Recognition of a bacterial parvulin-like PPIase by a helical minibinder

A surface that mixes nonpolar side chains with charges and exposed backbone poses a double problem for a binder, which must cover the oily patches while making up for the water it strips from nearby polar groups. The site considered here, on a bacterial parvulin-like peptidyl-prolyl isomerase (PPIase), is such a surface. All structures and binding effects below are computed rather than measured, and may be mistaken.

The target sequence is: MPQAEARHILVEDETLCAELKSKIQNGEDFSEVAKTHSICPSSQQGGDLGKFGPGQMVQEFDSVVFSTDLNEVQGPIKTQFGYHLIEVTSRTD

The starting binder, of 69 residues, is: DDSHFDELSPAEARREMRERIRARARSRAKAELLLRRFDRMFARAEDLGEDDFRYGMRDLLYVFNRALQ

In silico complex, binder last:
Amino acid sequence: MPQAEARHILVEDETLCAELKSKIQNGEDFSEVAKTHSICPSSQQGGDLGKFGPGQMVQEFDSVVFSTDLNEVQGPIKTQFGYHLIEVTSRTD
Amino acid sequence: DDSHFDELSPAEARREMRERIRARARSRAKAELLLRRFDRMFARAEDLGEDDFRYGMRDLLYVFNRALQ
Repeated sequence: MPQAEARHILVEDETLCAELKSKIQNGEDFSEVAKTHSICPSSQQGGDLGKFGPGQMVQEFDSVVFSTDLNEVQGPIKTQFGYHLIEVTSRTD
Repeated sequence: DDSHFDELSPAEARREMRERIRARARSRAKAELLLRRFDRMFARAEDLGEDDFRYGMRDLLYVFNRALQ
């Protein structure tokens, strides 16, 4: 079974989400942006979601988490909770 | 094991998770923060249909249980 580790930022506003993505792409630290802006409780650990397999998180994440390049920020991704930036930090198989 | 949450009504699930946050958060300040974040995210999951609520609730359990560890 494949496994992934990822971190994310959840905000309710799409425009803010896009702005945060630009800031990270321009050198701001993902973890610090998460601590400042994310409304998910994972913000206290820089957005860390830990280790998980397919189907353990929202379905929209599965296609991103198991198909994109490592260490690249993806998003904005819409879910029922708002807009996400996600970065896969490790993946098996 | 949180499999029983699939059988709880939204009101029961909300109450049980809020009780867990109060009981397990490391401080009153942490409990207050987690309760505010939980209520905000729970409201979004509750606005959906029954199937989407169950998926949303599983996500909430995942992230909040980790925050309480």

The binder presents its third and fourth helices. The third runs past the target's Ile39 to Ser43 segment toward Glu12, Gln80 and Phe81, while the fourth also reaches target Asp48, Leu49 and Met57. Each trial makes replacements in the incumbent, the best binder so far, and is judged against it.

Trial 1 makes Y62L/R66A, and predicted engagement of the target wanes sharply. In the incumbent, binder Tyr62 hydrogen-bonds to the backbone of target Leu49 and Lys51 and lies against Leu49 and Met57, while binder Arg66 forms a salt bridge with target Asp48. Neither new side chain can supply these polar bonds. The variant cannot be placed reliably on the target, and the two losses cannot be separated.

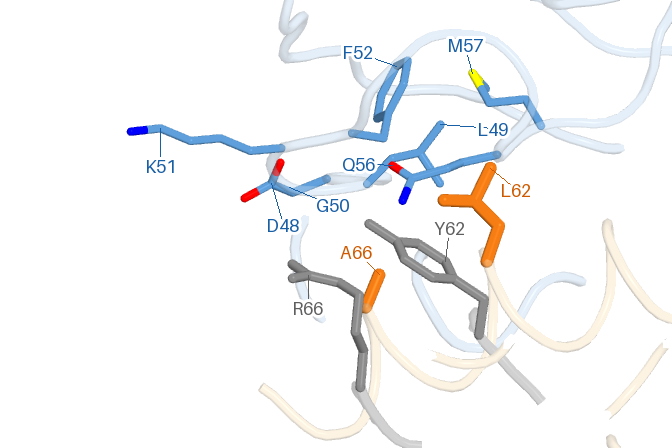
Y62L/R66A near target Asp48, Leu49 and Met57, with old side chains in gray, new ones in orange and target residues in blue. Throughout, dashed lines are the polar contacts of just the one model drawn; only those that persist from model to model count as bonds in the text.

With R37T/Y62F, in trial 2, the binder is expected to bind far less tightly. Binder Arg37 normally rests on target Ile39 and hydrogen-bonds to Ser43 and the Cys40 backbone. Threonine is probably too short to do the same, and phenylalanine lacks the hydroxyl of binder Tyr62. No dependable bound arrangement emerges with both helices altered.

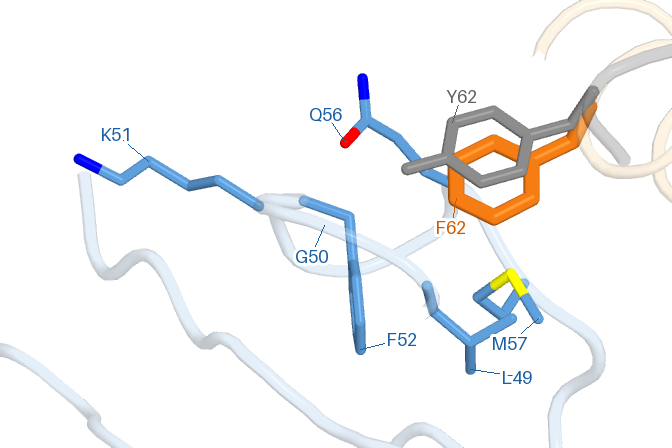
Y62F beside target Leu49, Lys51 and Met57.

Trial 3 concerns the binder carrying R44A, which is predicted to fall far below the incumbent. Binder Arg44 pairs with target Glu12 and lies along Gln80 and Phe81. The variant has no well-defined pose, plausibly because a methyl group offers neither the charge nor the reach of arginine.

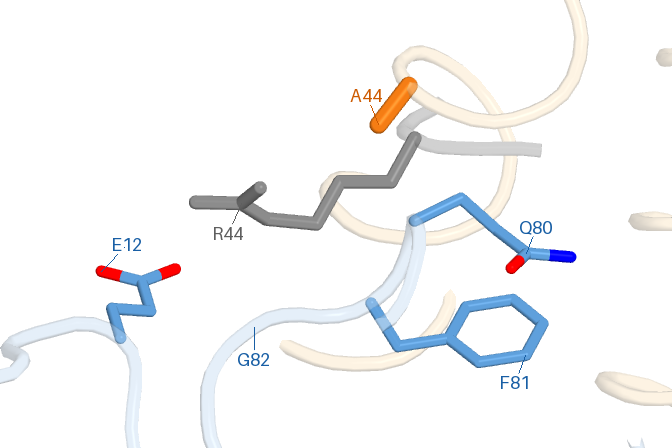
R44A beside target Glu12, Gln80 and Phe81.

In trial 4, modelled engagement by the R37I variant weakens. Isoleucine finds a nonpolar contact with target Pro41 but gives up arginine's contact with Ile39 and its hydrogen bonds to Cys40 and Ser43. The new packing apparently does not repay that loss.

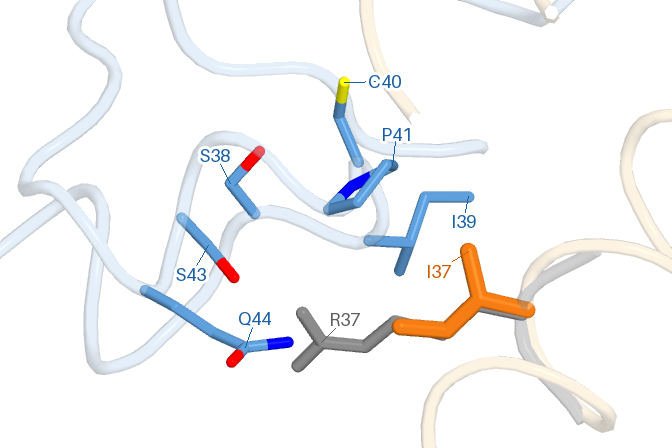
R37I beside target Ile39, Cys40, Pro41 and Ser43.

With Y62V, in trial 5, binding is expected to be much looser, and the binder's placement becomes uncertain. A short, branched valine presumably can neither cover target Leu49 and Met57 as the ring does nor replace its bonds to the target backbone. A change at this position alone is thus enough for a large predicted loss.

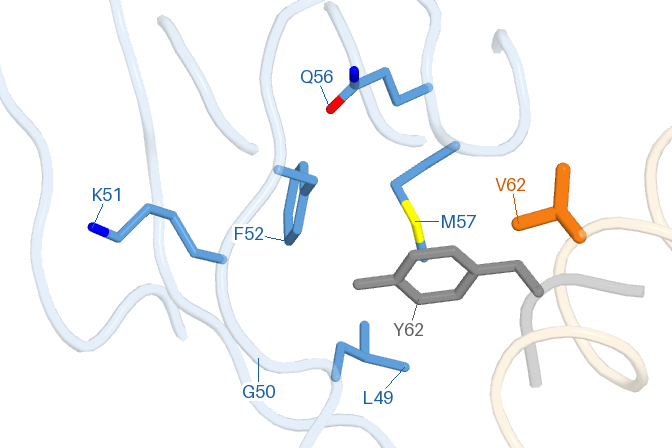
Y62V near target Leu49, Lys51 and Met57.

The binder of trial 6 carries L33G/R44F and roughly matches the incumbent in predicted binding. Binder Leu33 only grazes target Gln44, and glycine makes no lasting contact. The new phenylalanine loses the salt bridge but still lies against target Glu12, Gln80 and Phe81. Meanwhile, binder Arg37 gains hydrogen bonds to the backbone of target Ser38 and Ile39 and touches Pro41. Bulk may therefore partly substitute for charge at position 44, although these other gains could also compensate. The starting design remains the incumbent.

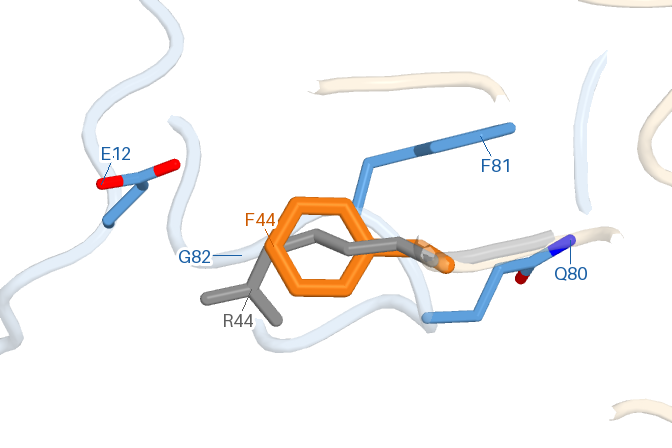
R44F near target Glu12, Gln80 and Phe81.

Trial 7 makes R37I/V63I, and computed engagement drops steeply, leaving no trustworthy pose. Binder Val63 ordinarily sits against target Cys40 and Pro41. Since R37I alone costs less, the extra carbon at position 63 seems to add to the damage, perhaps by crowding the proline that binder Ile37 also approaches.

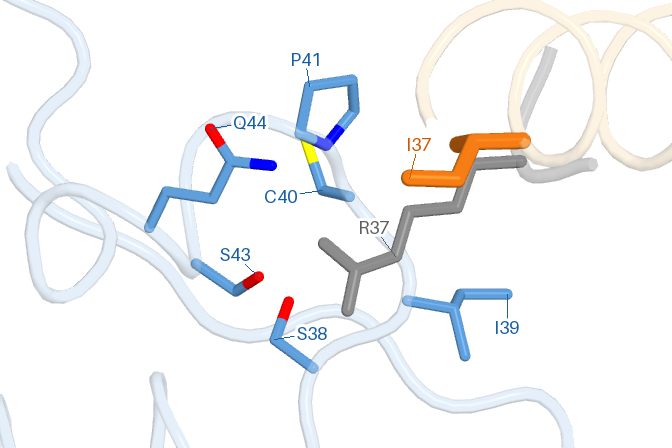
R37I near target Cys40 and Pro41.

With R37M/M41L, in trial 8, the binder is expected to bind more tightly. Binder Met37 trades arginine's hydrogen bonds for packing against target Cys40 and Pro41. Binder Leu41 keeps the old methionine's contact with target Phe81 and adds Ile39, and the backbone of binder Asp52 gains a hydrogen bond to target Gln80. A flexible thioether and a branched hydrocarbon plausibly fit this nonpolar stretch well, though neither can be credited alone. This variant becomes the incumbent.

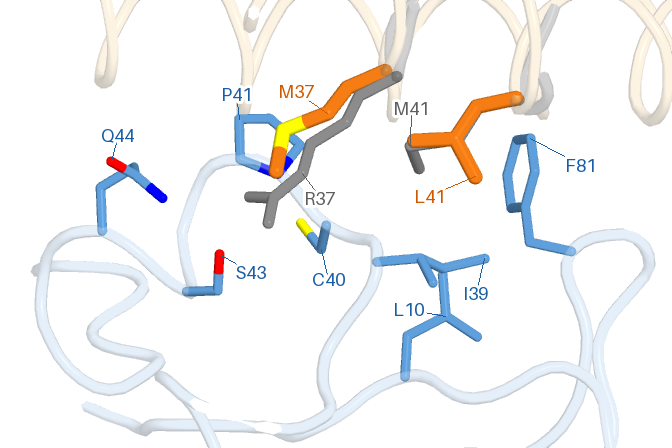
R37M/M41L beside target Ile39, Cys40, Pro41 and Phe81.

In trial 9 this binder carries R44H and is predicted to underperform the incumbent by a wide margin. Binder Arg44 here bridges to target Glu12, hydrogen-bonds to the backbone of Gln80 and Phe81, and leans on Phe81, despite the like charge of target Lys78 nearby. Histidine, shorter and mostly neutral, probably cannot span these partners, and no convincing complex results.

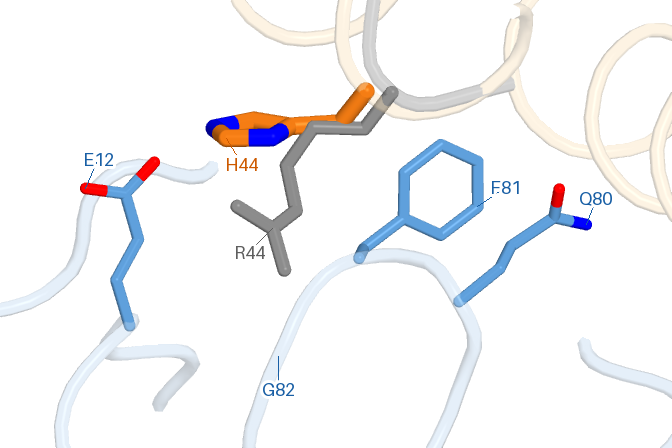
R44H laid onto the earlier design's pose, near target Glu12, Gln80 and Phe81.

In trial 10, predicted engagement by the A45I variant intensifies. Binder Ala45, on the third helix, touches only target Phe81, whereas isoleucine reaches Gln80 as well. The hydrogen bond from binder Asp52 to target Gln80 disappears, so the added nonpolar burial appears to outweigh it. A45I joins R37M/M41L in the incumbent.

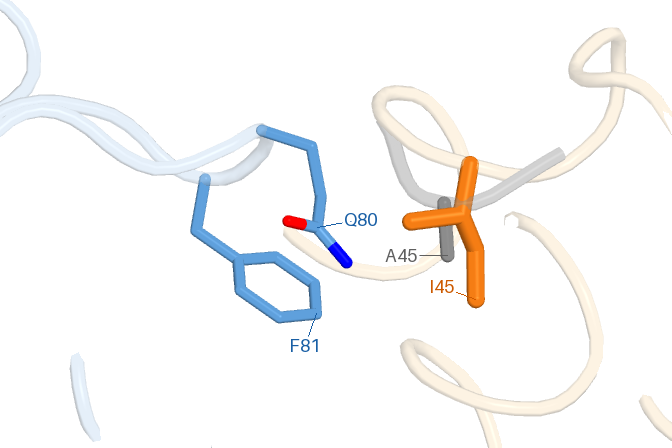
A45I beside target Gln80 and Phe81.

With L41Y/R44Q, in trial 11, the binder is expected to hold far less tightly, and its position is unresolved. Tyrosine may be too large for the place binder Leu41 occupies against target Ile39 and Phe81, while glutamine cannot form a salt bridge with target Glu12. Either or both could be responsible.

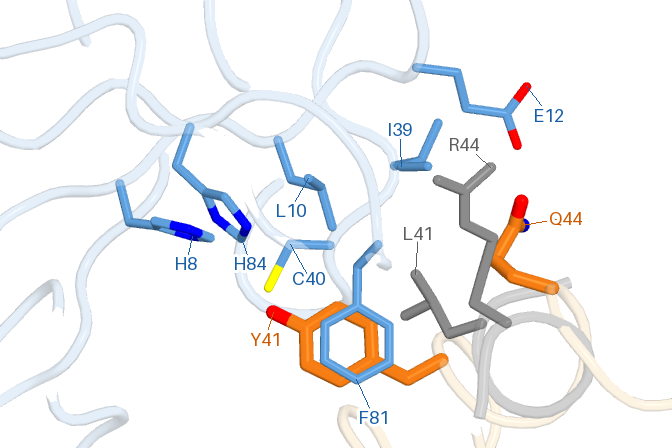
L41Y/R44Q near target Glu12, Ile39 and Phe81.

Trial 12 presents L60A/F64W, which trails the incumbent badly in modelled binding. On the fourth helix, binder Leu60 meets target Phe81 and binder Phe64 meets target Pro41. Shrinking the first could leave a cavity and enlarging the second could cause a clash, but there is no reliable structure to decide the matter.

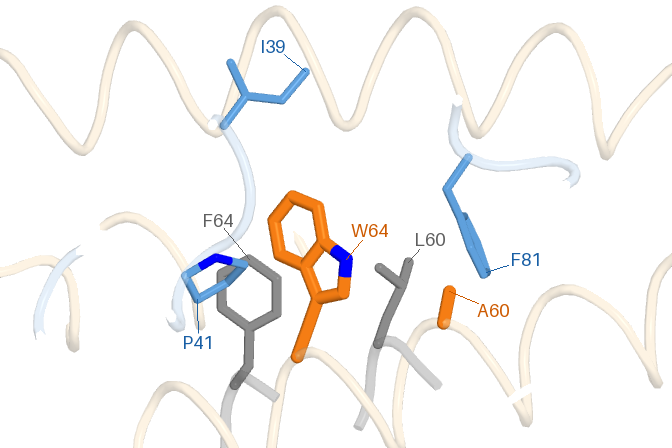
L60A/F64W beside target Ile39, Pro41 and Phe81.

Trial 13 makes L48Y/F64I, and computed engagement falls greatly, again without a settled pose. Binder Leu48, in the loop between the two helices, normally touches target Gln80. Tyrosine may fit poorly there, or isoleucine may be an inadequate substitute for the aromatic ring of binder Phe64 against target Pro41.

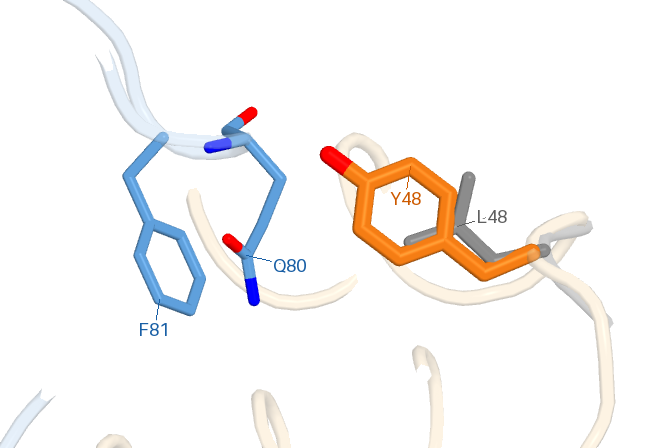
L48Y laid onto the earlier design's pose, beside target Gln80 and Phe81.

With M37I/R44K, in trial 14, weaker binding is expected. Isoleucine keeps target Pro41 but loses Cys40. Lysine preserves the salt bridge to target Glu12 and the contact with Phe81, but not arginine's hydrogen bond to the Gln80 backbone. Elsewhere, binder Tyr62 gains contacts with target Lys51 and Phe52, while binder Tyr55 leaves target Gln59. Conserving charge and nonpolar character seems insufficient when the shapes change.

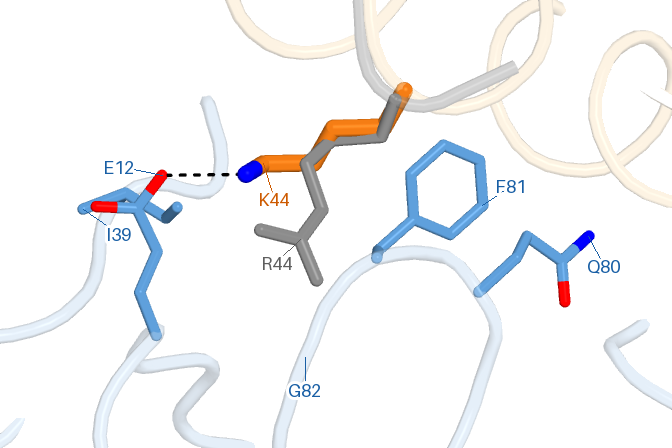
R44K near target Glu12, Gln80 and Phe81.

The binder of trial 15, carrying L48I/Y62F, is predicted to underperform the incumbent. Isoleucine retains the loop's contact with target Gln80. Phenylalanine keeps target Met57 and adds Phe52 and Gln56, but forfeits the hydrogen bond to the Leu49 backbone, and the salt bridge from binder Arg66 to target Asp48 also goes. These polar losses are a likely cause, though a cost from L48I is not excluded.

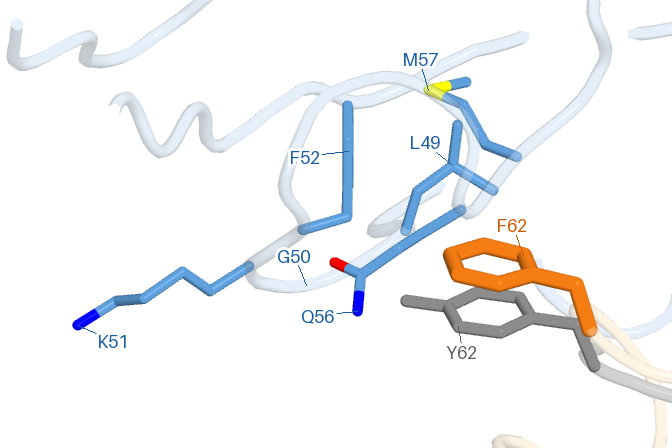
Y62F beside target Phe52, Gln56 and Met57.

In trial 16, modelled engagement by the R44W/Y55H variant declines. Tryptophan touches target Glu12 and Phe81 and hydrogen-bonds to the glutamate, but the salt bridge and the bond to the Gln80 backbone are lost. Histidine contacts target Gln59 much as tyrosine does. The contacts point toward position 44, without isolating it.

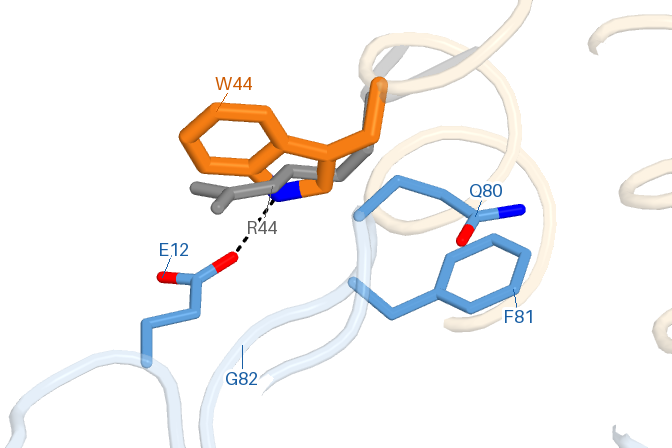
R44W beside target Glu12, Gln80 and Phe81.

With Y62F alone, in trial 17, the binder is expected to bind less tightly. The ring lies against target Leu49, Phe52, Gln56 and Met57, yet the backbone hydrogen bond is gone. Binder Arg66 abandons target Asp48 and Leu49 for the Lys51 backbone. Since only a hydroxyl has been removed, that group appears both to anchor the ring and to help organize the neighbouring salt bridge.

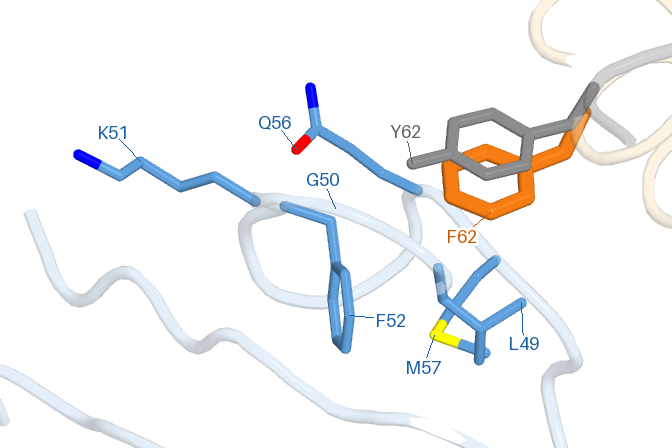
Y62F near target Leu49, Phe52, Gln56 and Met57.

The best design of the series is the incumbent from trial 10, R37M/M41L/A45I. It is predicted to bind far better than the starting design, through a confidently modelled interface.

Its sequence is: DDSHFDELSPAEARREMRERIRARARSRAKAELLLRMFDRLFARIEDLGEDDFRYGMRDLLYVFNRALQ

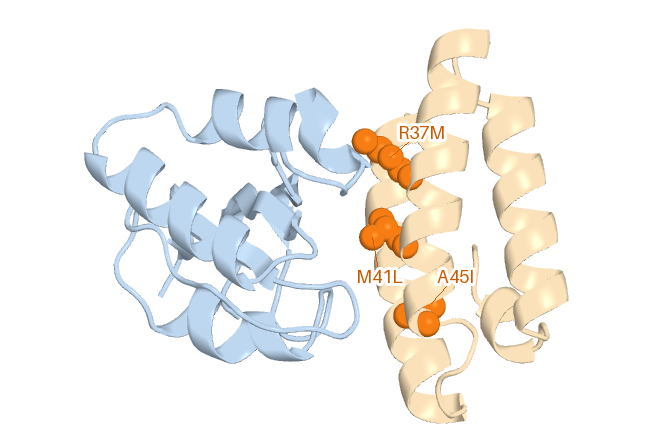
The whole final complex, with the target in pale blue, the binder in pale orange and the R37M/M41L/A45I side chains as orange spheres.

The predictions favor a binder that closely covers two nonpolar features. Around target Phe81, they favor aliphatic side chains such as binder Leu41, Ile45 and Leu60, with isoleucine preferred to alanine at position 45. Over target Cys40 and Pro41, the preferred set is binder Met37, tested only together with Leu41, alongside a compact Val63 and an aromatic Phe64.

Around this packing, the predictions favor side chains that offer both surface and polar bonds. Binder position 62 does best with tyrosine, whose ring meets target Met57 and whose hydroxyl reaches the Leu49 backbone. Position 44 needs a large residue spanning target Glu12 and Phe81, and nothing tried surpasses arginine, although phenylalanine keeps pace in one paired replacement. Binder Arg40, Asp59 and Arg66 add polar links to target Glu12, the Val58 backbone and Asp48, respectively, but their separate worth is untested. The computed outcomes argue against alanine or histidine at binder position 44, against side chains branched close to the backbone at 37, and against removing either the hydroxyl or the ring at 62.